# Substitutions in a nanobody designed against a YhbY family protein

The starting design is a 118-residue nanobody modelled against a YhbY family RNA-binding protein from a Tissierellia bacterium.

Target sequence: MISGKDRSYLKGLAHNLQPLLHIGKNGLSESFYAEADKILDDHELVKFAILDAADLKAKPTANQVAEALEAEFIQAVGKKFVLYRRSRTLSAADRIRLP

Starting nanobody: QVQLQESGGGLVQAGGSLRLSCAASGTISRFKLMGWYRQAPGKERELVAGIFRGGATIYADSVKSRFTISRDNAKNTVYLQMNSLKPEDTAVYYCAARVSLRDEFDYWGQGTQVTVSS

The predicted pose of the binder on its target:
């Protein structure tokens, strides 16, 4: 539901992010989705890293996770991807302000 | 209040197939995740398959290539197609639905027995 302008803005913000979640050998487990859901509420713009042991490709994985968590796909580069979802738990002052 | 009713369980020989149905008494679009759990005697209840509201799916490794979950929103029903059944698939299968990915499941069916004989 975000515009192309909003997506470009978020890609710029994502440049300096460090991964907050790693996907390992257990892959896209129920516990991964619960943790990712919480972190998206806490941070809105989140970078994920796929470890080699997971044997997963970044873009297909990003699309699957975005669909499950009802988040926006922002980018996938190498073994990392970025999702955005507006938080329902953060105050308006703490949310990312979109242009 | 939503009620979940499973059907389609039974006795089947190894290598056979069964199709489980879970009919909900109300609209299922409010649930972020619906799915199937199973519990064999002496074991903990485990996830078998789930389907997210947006269509993404999740499977236990032990069933990944043999089971398929699907949903019909118009009928408020979730299905589990179980192929190439093995004796270790023997369990009570429960349908479940949840509004939040981080809370307990809100609704559970009463369960349907699946027995796979050698």
């Amino acid at each position: 539901m975000i515009s192309g302008k909003d997506r470009s803005y978020l890609k710029g913000l994502a440049h300096n992010l460090q991964p907050l979640l790693h996907i390992g050998k257990n892959g896209l487990s129920e516990s991964f989705y619960a943790e990712a859901d919480k972190i998206l509420d806490d941070h809105e713009l989140v970078k994920f890293a796929i470890l080699d042991a997971a044997d997963l490709k970044a873009k297909p994985t990003a699309n699957q996770v975005a669909e499950a968590l009802e988040a926006e796909f922002i980018q996938a580069v190498g073994k990392k991807f970025v999702l955005y979802r507006r938080s329902r738990t953060l105050s308006a002052a703490d949310r990312i302000r979109l242009p | 209040q939503v009620q979940l009713q499973e059907s389609g369980g039974g006795l089947v020989q190894a290598g056979g197939s069964l199709r489980l149905s879970c009919a909900a008494s109300g609209t299922i679009s409010r649930f972020k995740l619906m799915g199937w759990y199973r519990q064999a005697p002496g074991k903990e209840r485990e996830l078998v398959a789930g389907i997210f509201r947006g269509g993404a799916t999740i499977y236990a490794d032990s069933v990944k290539s043999r089971f398929t979950i699907s949903r019909d929103n118009a009928k408020n029903t979730v299905y589990l197609q179980m192929n190439s059944l093995k004796p270790e698939d023997t369990a009570v299968y429960y349908c479940a639905a949840r509004v939040s990915l981080r809370d307990e499941f809100d609704y559970w069916g009463q369960g349907t027995q699946v027995t796979v004989s050698s």

Numbering is sequential along each chain, with no antibody scheme. All structures and outcomes here come from computation, not from an assay.

The nanobody sits on a largely helical, acidic surface. In CDR2, Phe52 rests against the target's Tyr33 and Ala68, Ala56 against Glu67 and Ala68, and Ile58 against Ser29, Glu30 and Tyr33. Arg53 forms a salt bridge with the target's Glu70, and the Thr57 backbone hydrogen-bonds to Gln64.

In CDR3, Arg98 pairs with the target's Glu30, Leu101 leans on Asp37, and Arg102 lies along Ala34 and Lys38 while pairing with Asp37 and Asp41. Framework residues Tyr37 and Leu47 also meet Glu30. Every substitution below is in the nanobody and is made on the current lead, initially this design.

## Isoleucine 58 to leucine and arginine 98 to asparagine

According to the prediction, these substitutions make the binder far worse at holding the target. No reliable placement emerges, so there are no new contacts to inspect. Leucine shifts the branch point of a side chain that fits against the target's Ser29, Glu30 and Tyr33, while asparagine lacks the charge and reach that let Arg98 pair with Glu30. Either could be responsible.

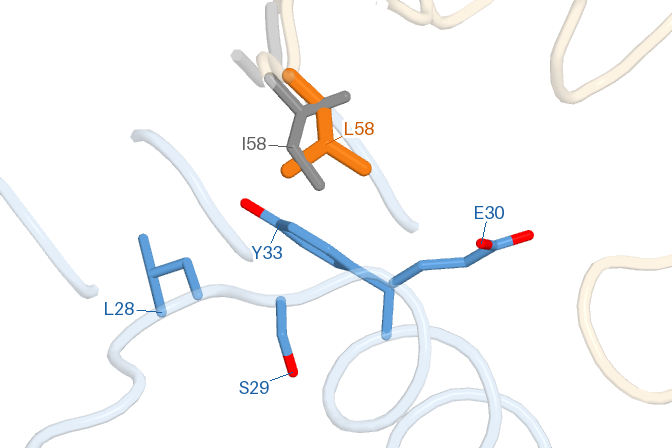
Isoleucine 58 to leucine near the target's Leu28, Ser29, Glu30 and Tyr33, with the old side chain gray, the new one orange and target residues blue. Each close-up shows one of several predicted models, with close polar atoms joined by dashes; the text counts only contacts that most of the models share.

## Alanine 56 to asparagine

This variant is predicted to be strongly affinity-lowering. Alanine sits against the target's Glu67 and Ala68, whereas asparagine hydrogen-bonds to Glu67 and the Gln64 backbone. Meanwhile, the binder's Thr57 loses its bond to Gln64, and its Lys32 approaches the target's like-charged Arg85. The larger side chain probably disturbs how CDR2 sits, at a cost the new hydrogen bonds do not repay.

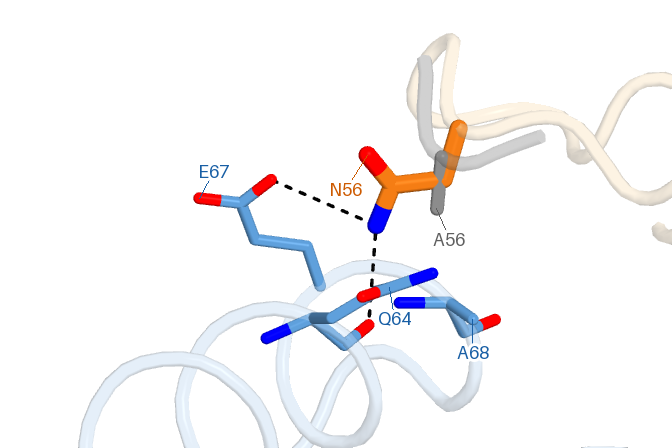
Alanine 56 to asparagine, with the target's Gln64, Glu67 and Ala68.

## Phenylalanine 52 to leucine

The computed verdict on this design is a severely impaired binder, with no dependable binding position. Phe52 spans the target's Tyr33 and Ala68, a nonpolar patch on a charged surface. Leucine is hydrophobic too, so the likely problem is the loss of the broad, flat ring.

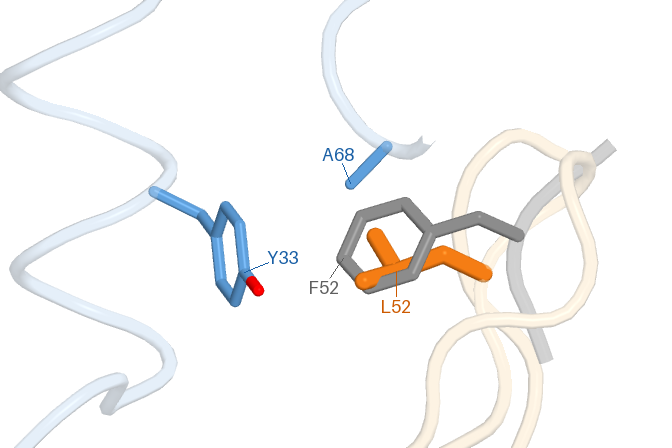
Phenylalanine 52 to leucine, with the target's Tyr33 and Ala68.

## Phenylalanine 52 to tyrosine and phenylalanine 105 to leucine

With both applied, binding is expected to drop sharply. The complex becomes too uncertain to read. Tyrosine brings a hydroxyl to the patch formed by the target's Tyr33 and Ala68, where it may lack room or a partner. Leucine removes a CDR3 ring that only grazes Glu30. Their effects cannot be separated.

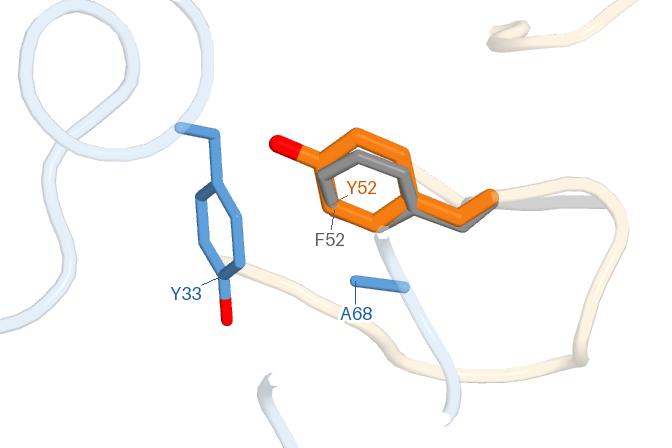
Phenylalanine 52 to tyrosine, laid onto the earlier design's pose, with the target's Tyr33 and Ala68.

## Glycine 55 to proline and arginine 98 to glutamine

The predicted effect of this pair is to weaken binding greatly. Again, no convincing arrangement is found. Gly55 only brushes the target's Glu67, but proline restricts the backbone and could distort CDR2. Neutral glutamine cannot keep Arg98's salt bridge to Glu30, which is an equally plausible cause.

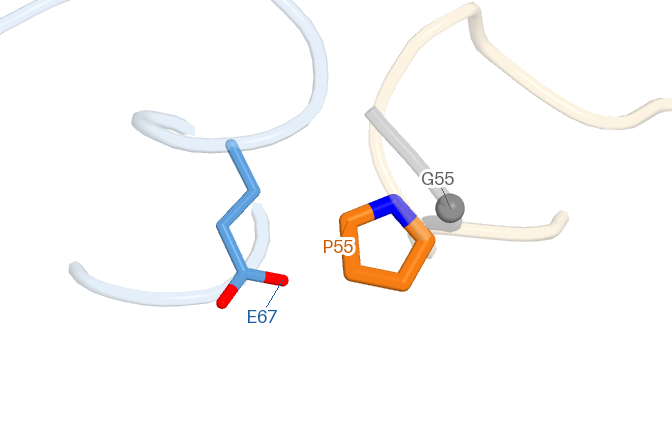
Glycine 55 to proline, with the target's Glu67.

## Glycine 55 to aspartate

After this substitution, the modelled binder holds on about as tightly as the current lead, which stays in place. Like glycine, aspartate makes only glancing contact with the target's Glu67. The two acids presumably stay far enough apart to avoid much repulsion.

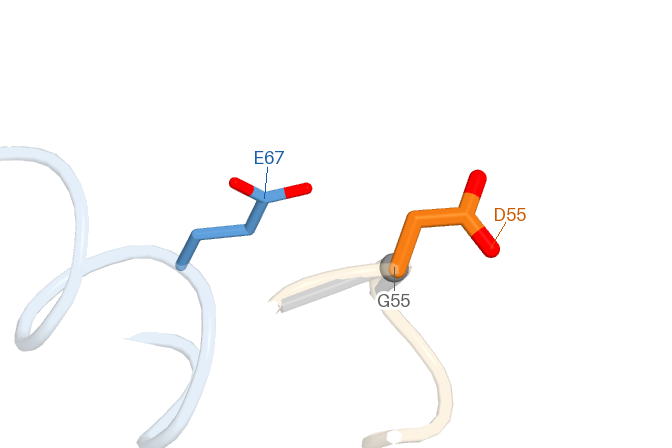
Glycine 55 to aspartate, with the target's Glu67.

## Arginine 53 to asparagine and arginine 98 to tyrosine

The prediction has this design holding the target far less well. It yields no trustworthy complex. Arg53 pairs with the target's Glu70 and Arg98 with Glu30, and both replacements are neutral. Removing positive charge opposite an acidic surface is a reasonable explanation, though each position's share is unknown.

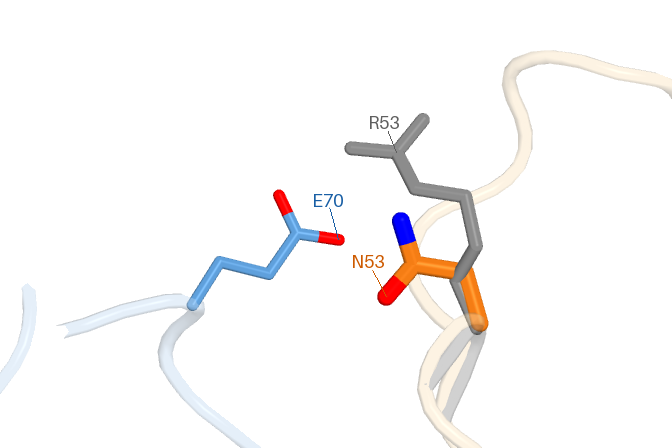
Arginine 53 to asparagine, laid onto the earlier design's pose, with the target's Glu70.

## Alanine 56 to histidine

This substitution is computed to lower affinity by a wide margin. Histidine hydrogen-bonds to the target's Tyr33 and touches Gln64 and Ala68, but gives up alanine's contact with Glu67. The binder's Thr57 loses its bond to Gln64, and Ile58 leaves Ser29. As with asparagine, a bigger residue seems to gain contacts by displacing its neighbours.

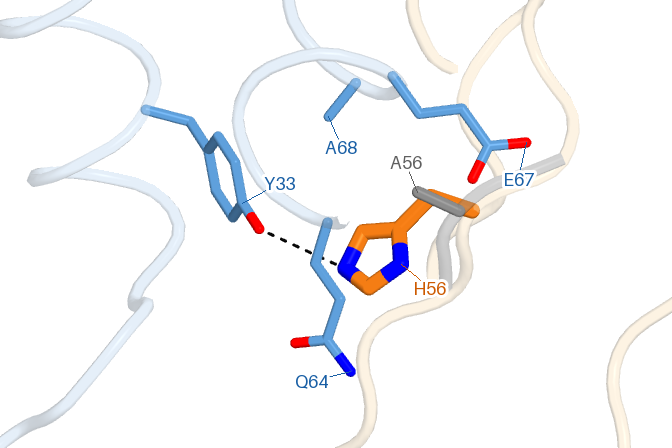
Alanine 56 to histidine, with the target's Tyr33, Gln64, Glu67 and Ala68.

## Arginine 102 to serine

The predicted verdict here is a much poorer binder. Arginine lies along the target's helix and pairs with Asp37 and Asp41, while short, neutral serine makes no lasting contact. The binder's Lys32 picks up Asp37 but also nears the target's Arg85, and the bond from Thr57 to Gln64 disappears. That rearrangement apparently cannot replace the arginine.

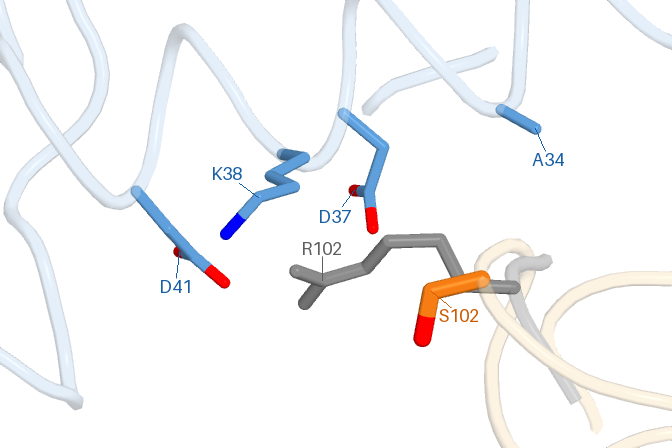
Arginine 102 to serine, with the target's Ala34, Asp37, Lys38 and Asp41.

## Arginine 102 to lysine

If lysine goes in here, predicted binding falls steeply. It keeps the salt bridge to the target's Asp41 but loses Asp37, Ala34 and Lys38. The binder's Lys32 again moves to Asp37 and close to Arg85, Leu101 gains Tyr33, and Ile58 loses Ser29. Charge alone seems insufficient, probably because arginine's wide guanidinium group can span the aspartates in a way that lysine's amine cannot.

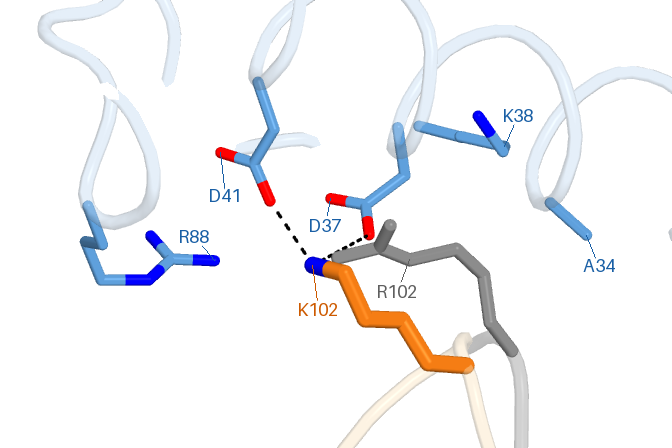
Arginine 102 to lysine, with the target's Ala34, Asp37, Lys38, Asp41 and Arg88.

## Leucine 101 to tyrosine

What this substitution does to modelled binding is weaken it drastically. The nanobody has no well-defined position on the target. Leu101 rests against the target's Asp37, and a longer, rigid ring may not fit there without moving CDR3.

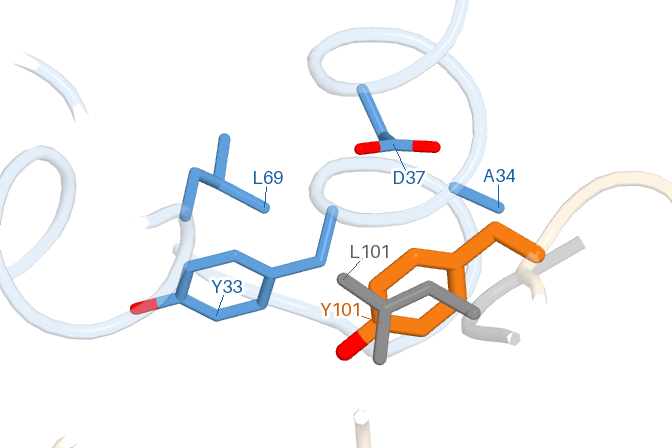
Leucine 101 to tyrosine, with the target's Tyr33, Ala34, Asp37 and Leu69.

## Phenylalanine 105 to tyrosine

After this substitution, the binder is predicted to hold on more tightly, and the design becomes the current lead. Phenylalanine only skims the target's Glu30, whereas tyrosine hydrogen-bonds to it. The likely benefit is that the same ring now carries a donor within reach of the carboxylate. This evidently outweighs Ile58 losing its contact with Ser29.

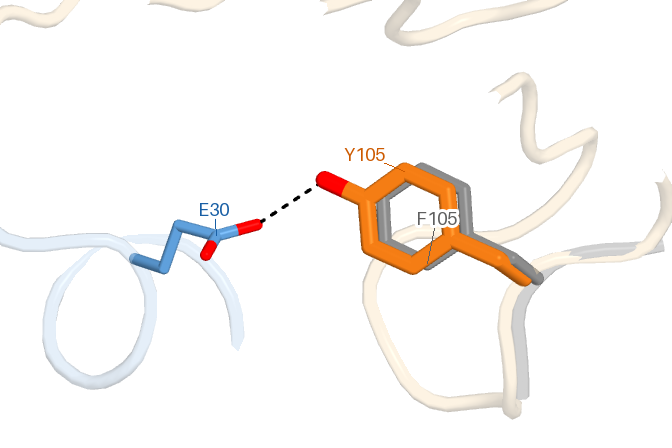
Phenylalanine 105 to tyrosine, with the target's Glu30.

## Arginine 98 to lysine and aspartate 103 to serine

According to the prediction, this pair makes the binder better at holding the target, so both join Tyr105 in the current lead. Lysine preserves the salt bridge to the target's Glu30, and the binder's Ile58 regains Ser29. Neither aspartate nor serine at 103 makes a consistent target contact. Lysine may fit better beside Glu30, or removing a negative charge may help near an acidic surface. Neither substitution is tested alone.

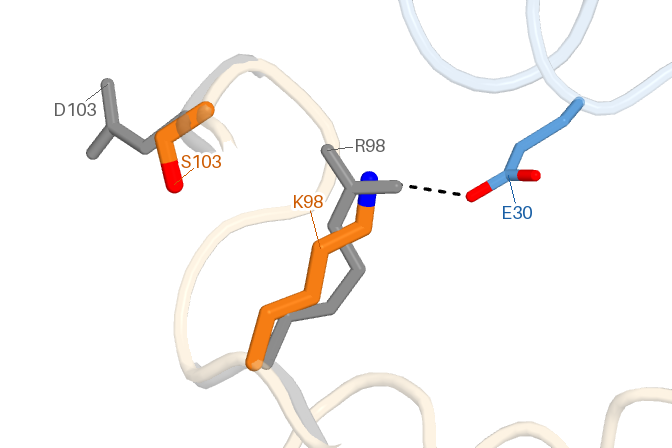
Arginine 98 to lysine and aspartate 103 to serine, with the target's Glu30.

## Phenylalanine 52 to methionine and glycine 55 to histidine

This variant comes out as strongly affinity-lowering in the prediction. Methionine still reaches the target's Tyr33 and Ala68, but histidine loses glycine's slight contact with Glu67. The binder's Ala56 also leaves Glu67, and Thr57 loses its bond to Gln64. Its Lys32 now engages Glu70 and the Ala68 backbone, and Leu101 meets Tyr33. This suggests a shifted fit, which either substitution could cause.

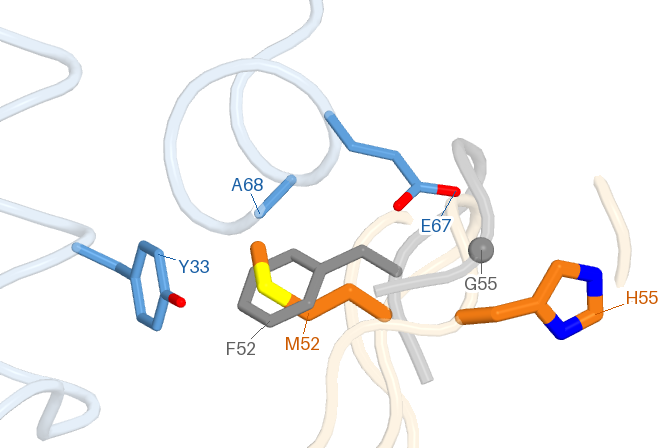
Phenylalanine 52 to methionine and glycine 55 to histidine, with the target's Tyr33, Glu67 and Ala68.

## Methionine 34 to isoleucine

The computed verdict is an equivalent binder, and the current lead is kept. Neither side chain at this CDR1 position makes sustained contact with the target. The position usually faces the nanobody's core, where this hydrophobic swap is plausibly tolerated.

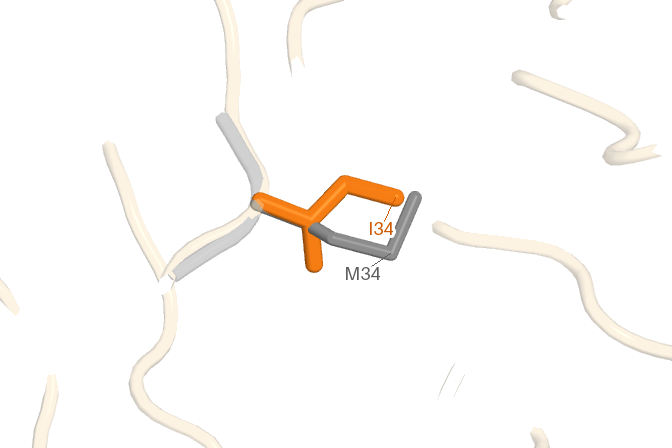
Methionine 34 to isoleucine, with no target residue close enough to draw.

## Glycine 54 to aspartate and arginine 102 to glutamine

With these applied, binding is expected to go down a long way. No credible binding mode remains. Aspartate puts negative charge where Gly54 brushes the target's Glu67 and Glu70, and glutamine cannot keep Arg102's salt bridges to Asp37 and Asp41. The earlier results at 102 make glutamine a suspect, without clearing aspartate.

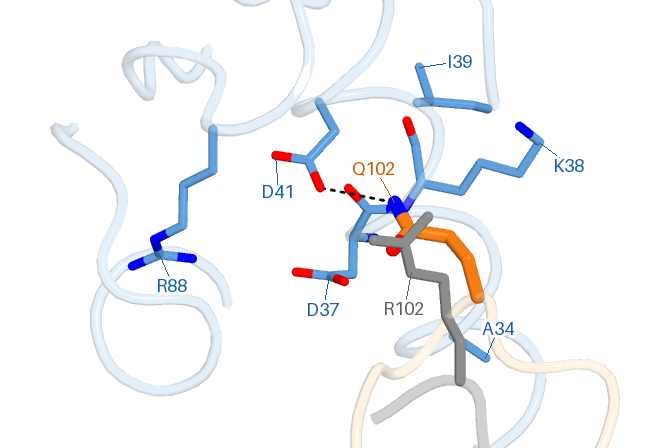
Arginine 102 to glutamine, with the target's Ala34, Asp37, Lys38, Ile39, Asp41 and Arg88.

## Glycine 54 to histidine

This substitution leaves predicted binding about where it is, and is not carried forward. Glycine just reaches the target's Glu67 and Glu70, while histidine settles against Glu70. The binder's Ile58 loses Ser29. There appears to be room for a ring here, but no net benefit.

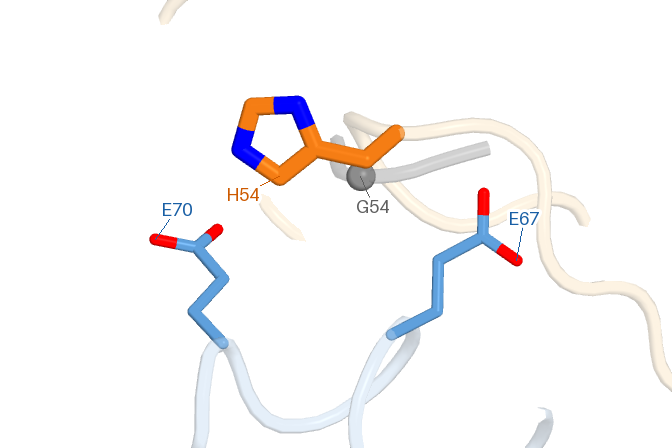
Glycine 54 to histidine, with the target's Glu67 and Glu70.

## Glycine 54 to serine

With serine here, the modelled binder holds on about as tightly as the current lead, which is retained. Serine turns glycine's light touch on the target's Glu67 into closer contact and a hydrogen bond to that residue's backbone, while Thr57 loses its bond to Gln64. These changes may cancel. They also suggest that losing the Thr57 bond does not by itself explain the results at 56.

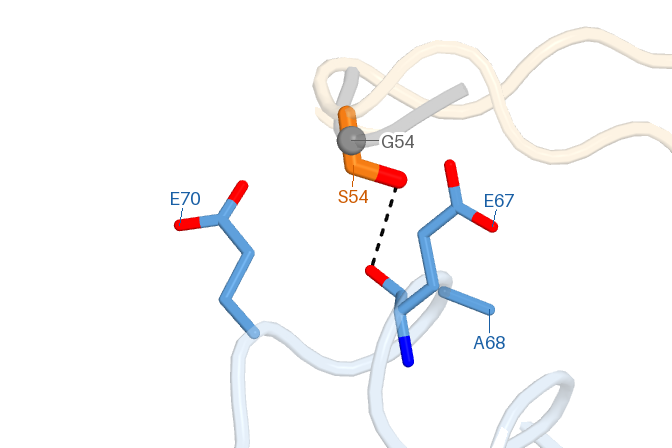
Glycine 54 to serine, with the target's Glu67, Ala68 and Glu70.

## Leucine 101 to phenylalanine

The prediction makes this binder much worse at holding the target. Phenylalanine keeps leucine's contact with the target's Asp37 and adds Ala68 and Leu69, so the contacts do not explain the drop. Since tyrosine also fares badly, the site may be poorly shaped for an aromatic ring.

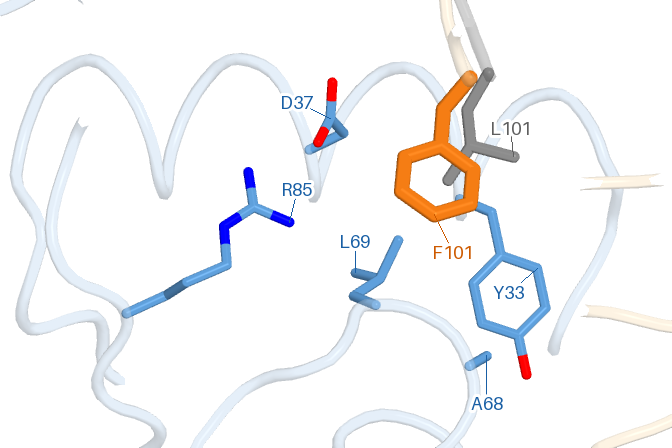
Leucine 101 to phenylalanine, with the target's Tyr33, Asp37, Ala68, Leu69 and Arg85.

## The final design and what the target favors

The best design carries phenylalanine 105 to tyrosine, arginine 98 to lysine and aspartate 103 to serine. It is predicted to bind far better than the start, with a confidently modelled interface.

Final nanobody: QVQLQESGGGLVQAGGSLRLSCAASGTISRFKLMGWYRQAPGKERELVAGIFRGGATIYADSVKSRFTISRDNAKNTVYLQMNSLKPEDTAVYYCAAKVSLRSEYDYWGQGTQVTVSS

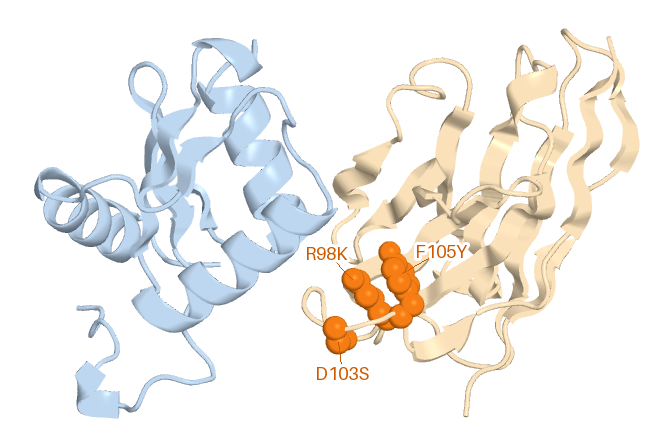
The whole final complex, with the target pale blue, the binder pale orange and the side chains that differ from the start as orange spheres.

The predictions favor positive charges and hydrogen-bond donors placed precisely against the target's acids. Its Glu30 is a hub, pairing with the binder's Lys98, accepting hydrogen bonds from Tyr37 and Tyr105, and touching Leu33 and Ile58. Asp37 and Asp41 call for arginine at 102, even though Arg102 and Lys32 lie near the target's like-charged Arg88. Glu70 pairs with Arg53. Keeping 53 and 98 positive is prudent, although their neutral replacements appear only alongside other substitutions.

The close-fitting positions favor phenylalanine at 52 over the target's Tyr33 and Ala68, a small alanine at 56 against Glu67 and Ala68, and leucine at 101 beside Asp37. Binder positions 34, 54 and 55 tolerate some change without gain. The predictions argue against enlarging 56, putting an aromatic ring at 101, or trading Phe52 for leucine or Arg102 for lysine, however conservative those last swaps look.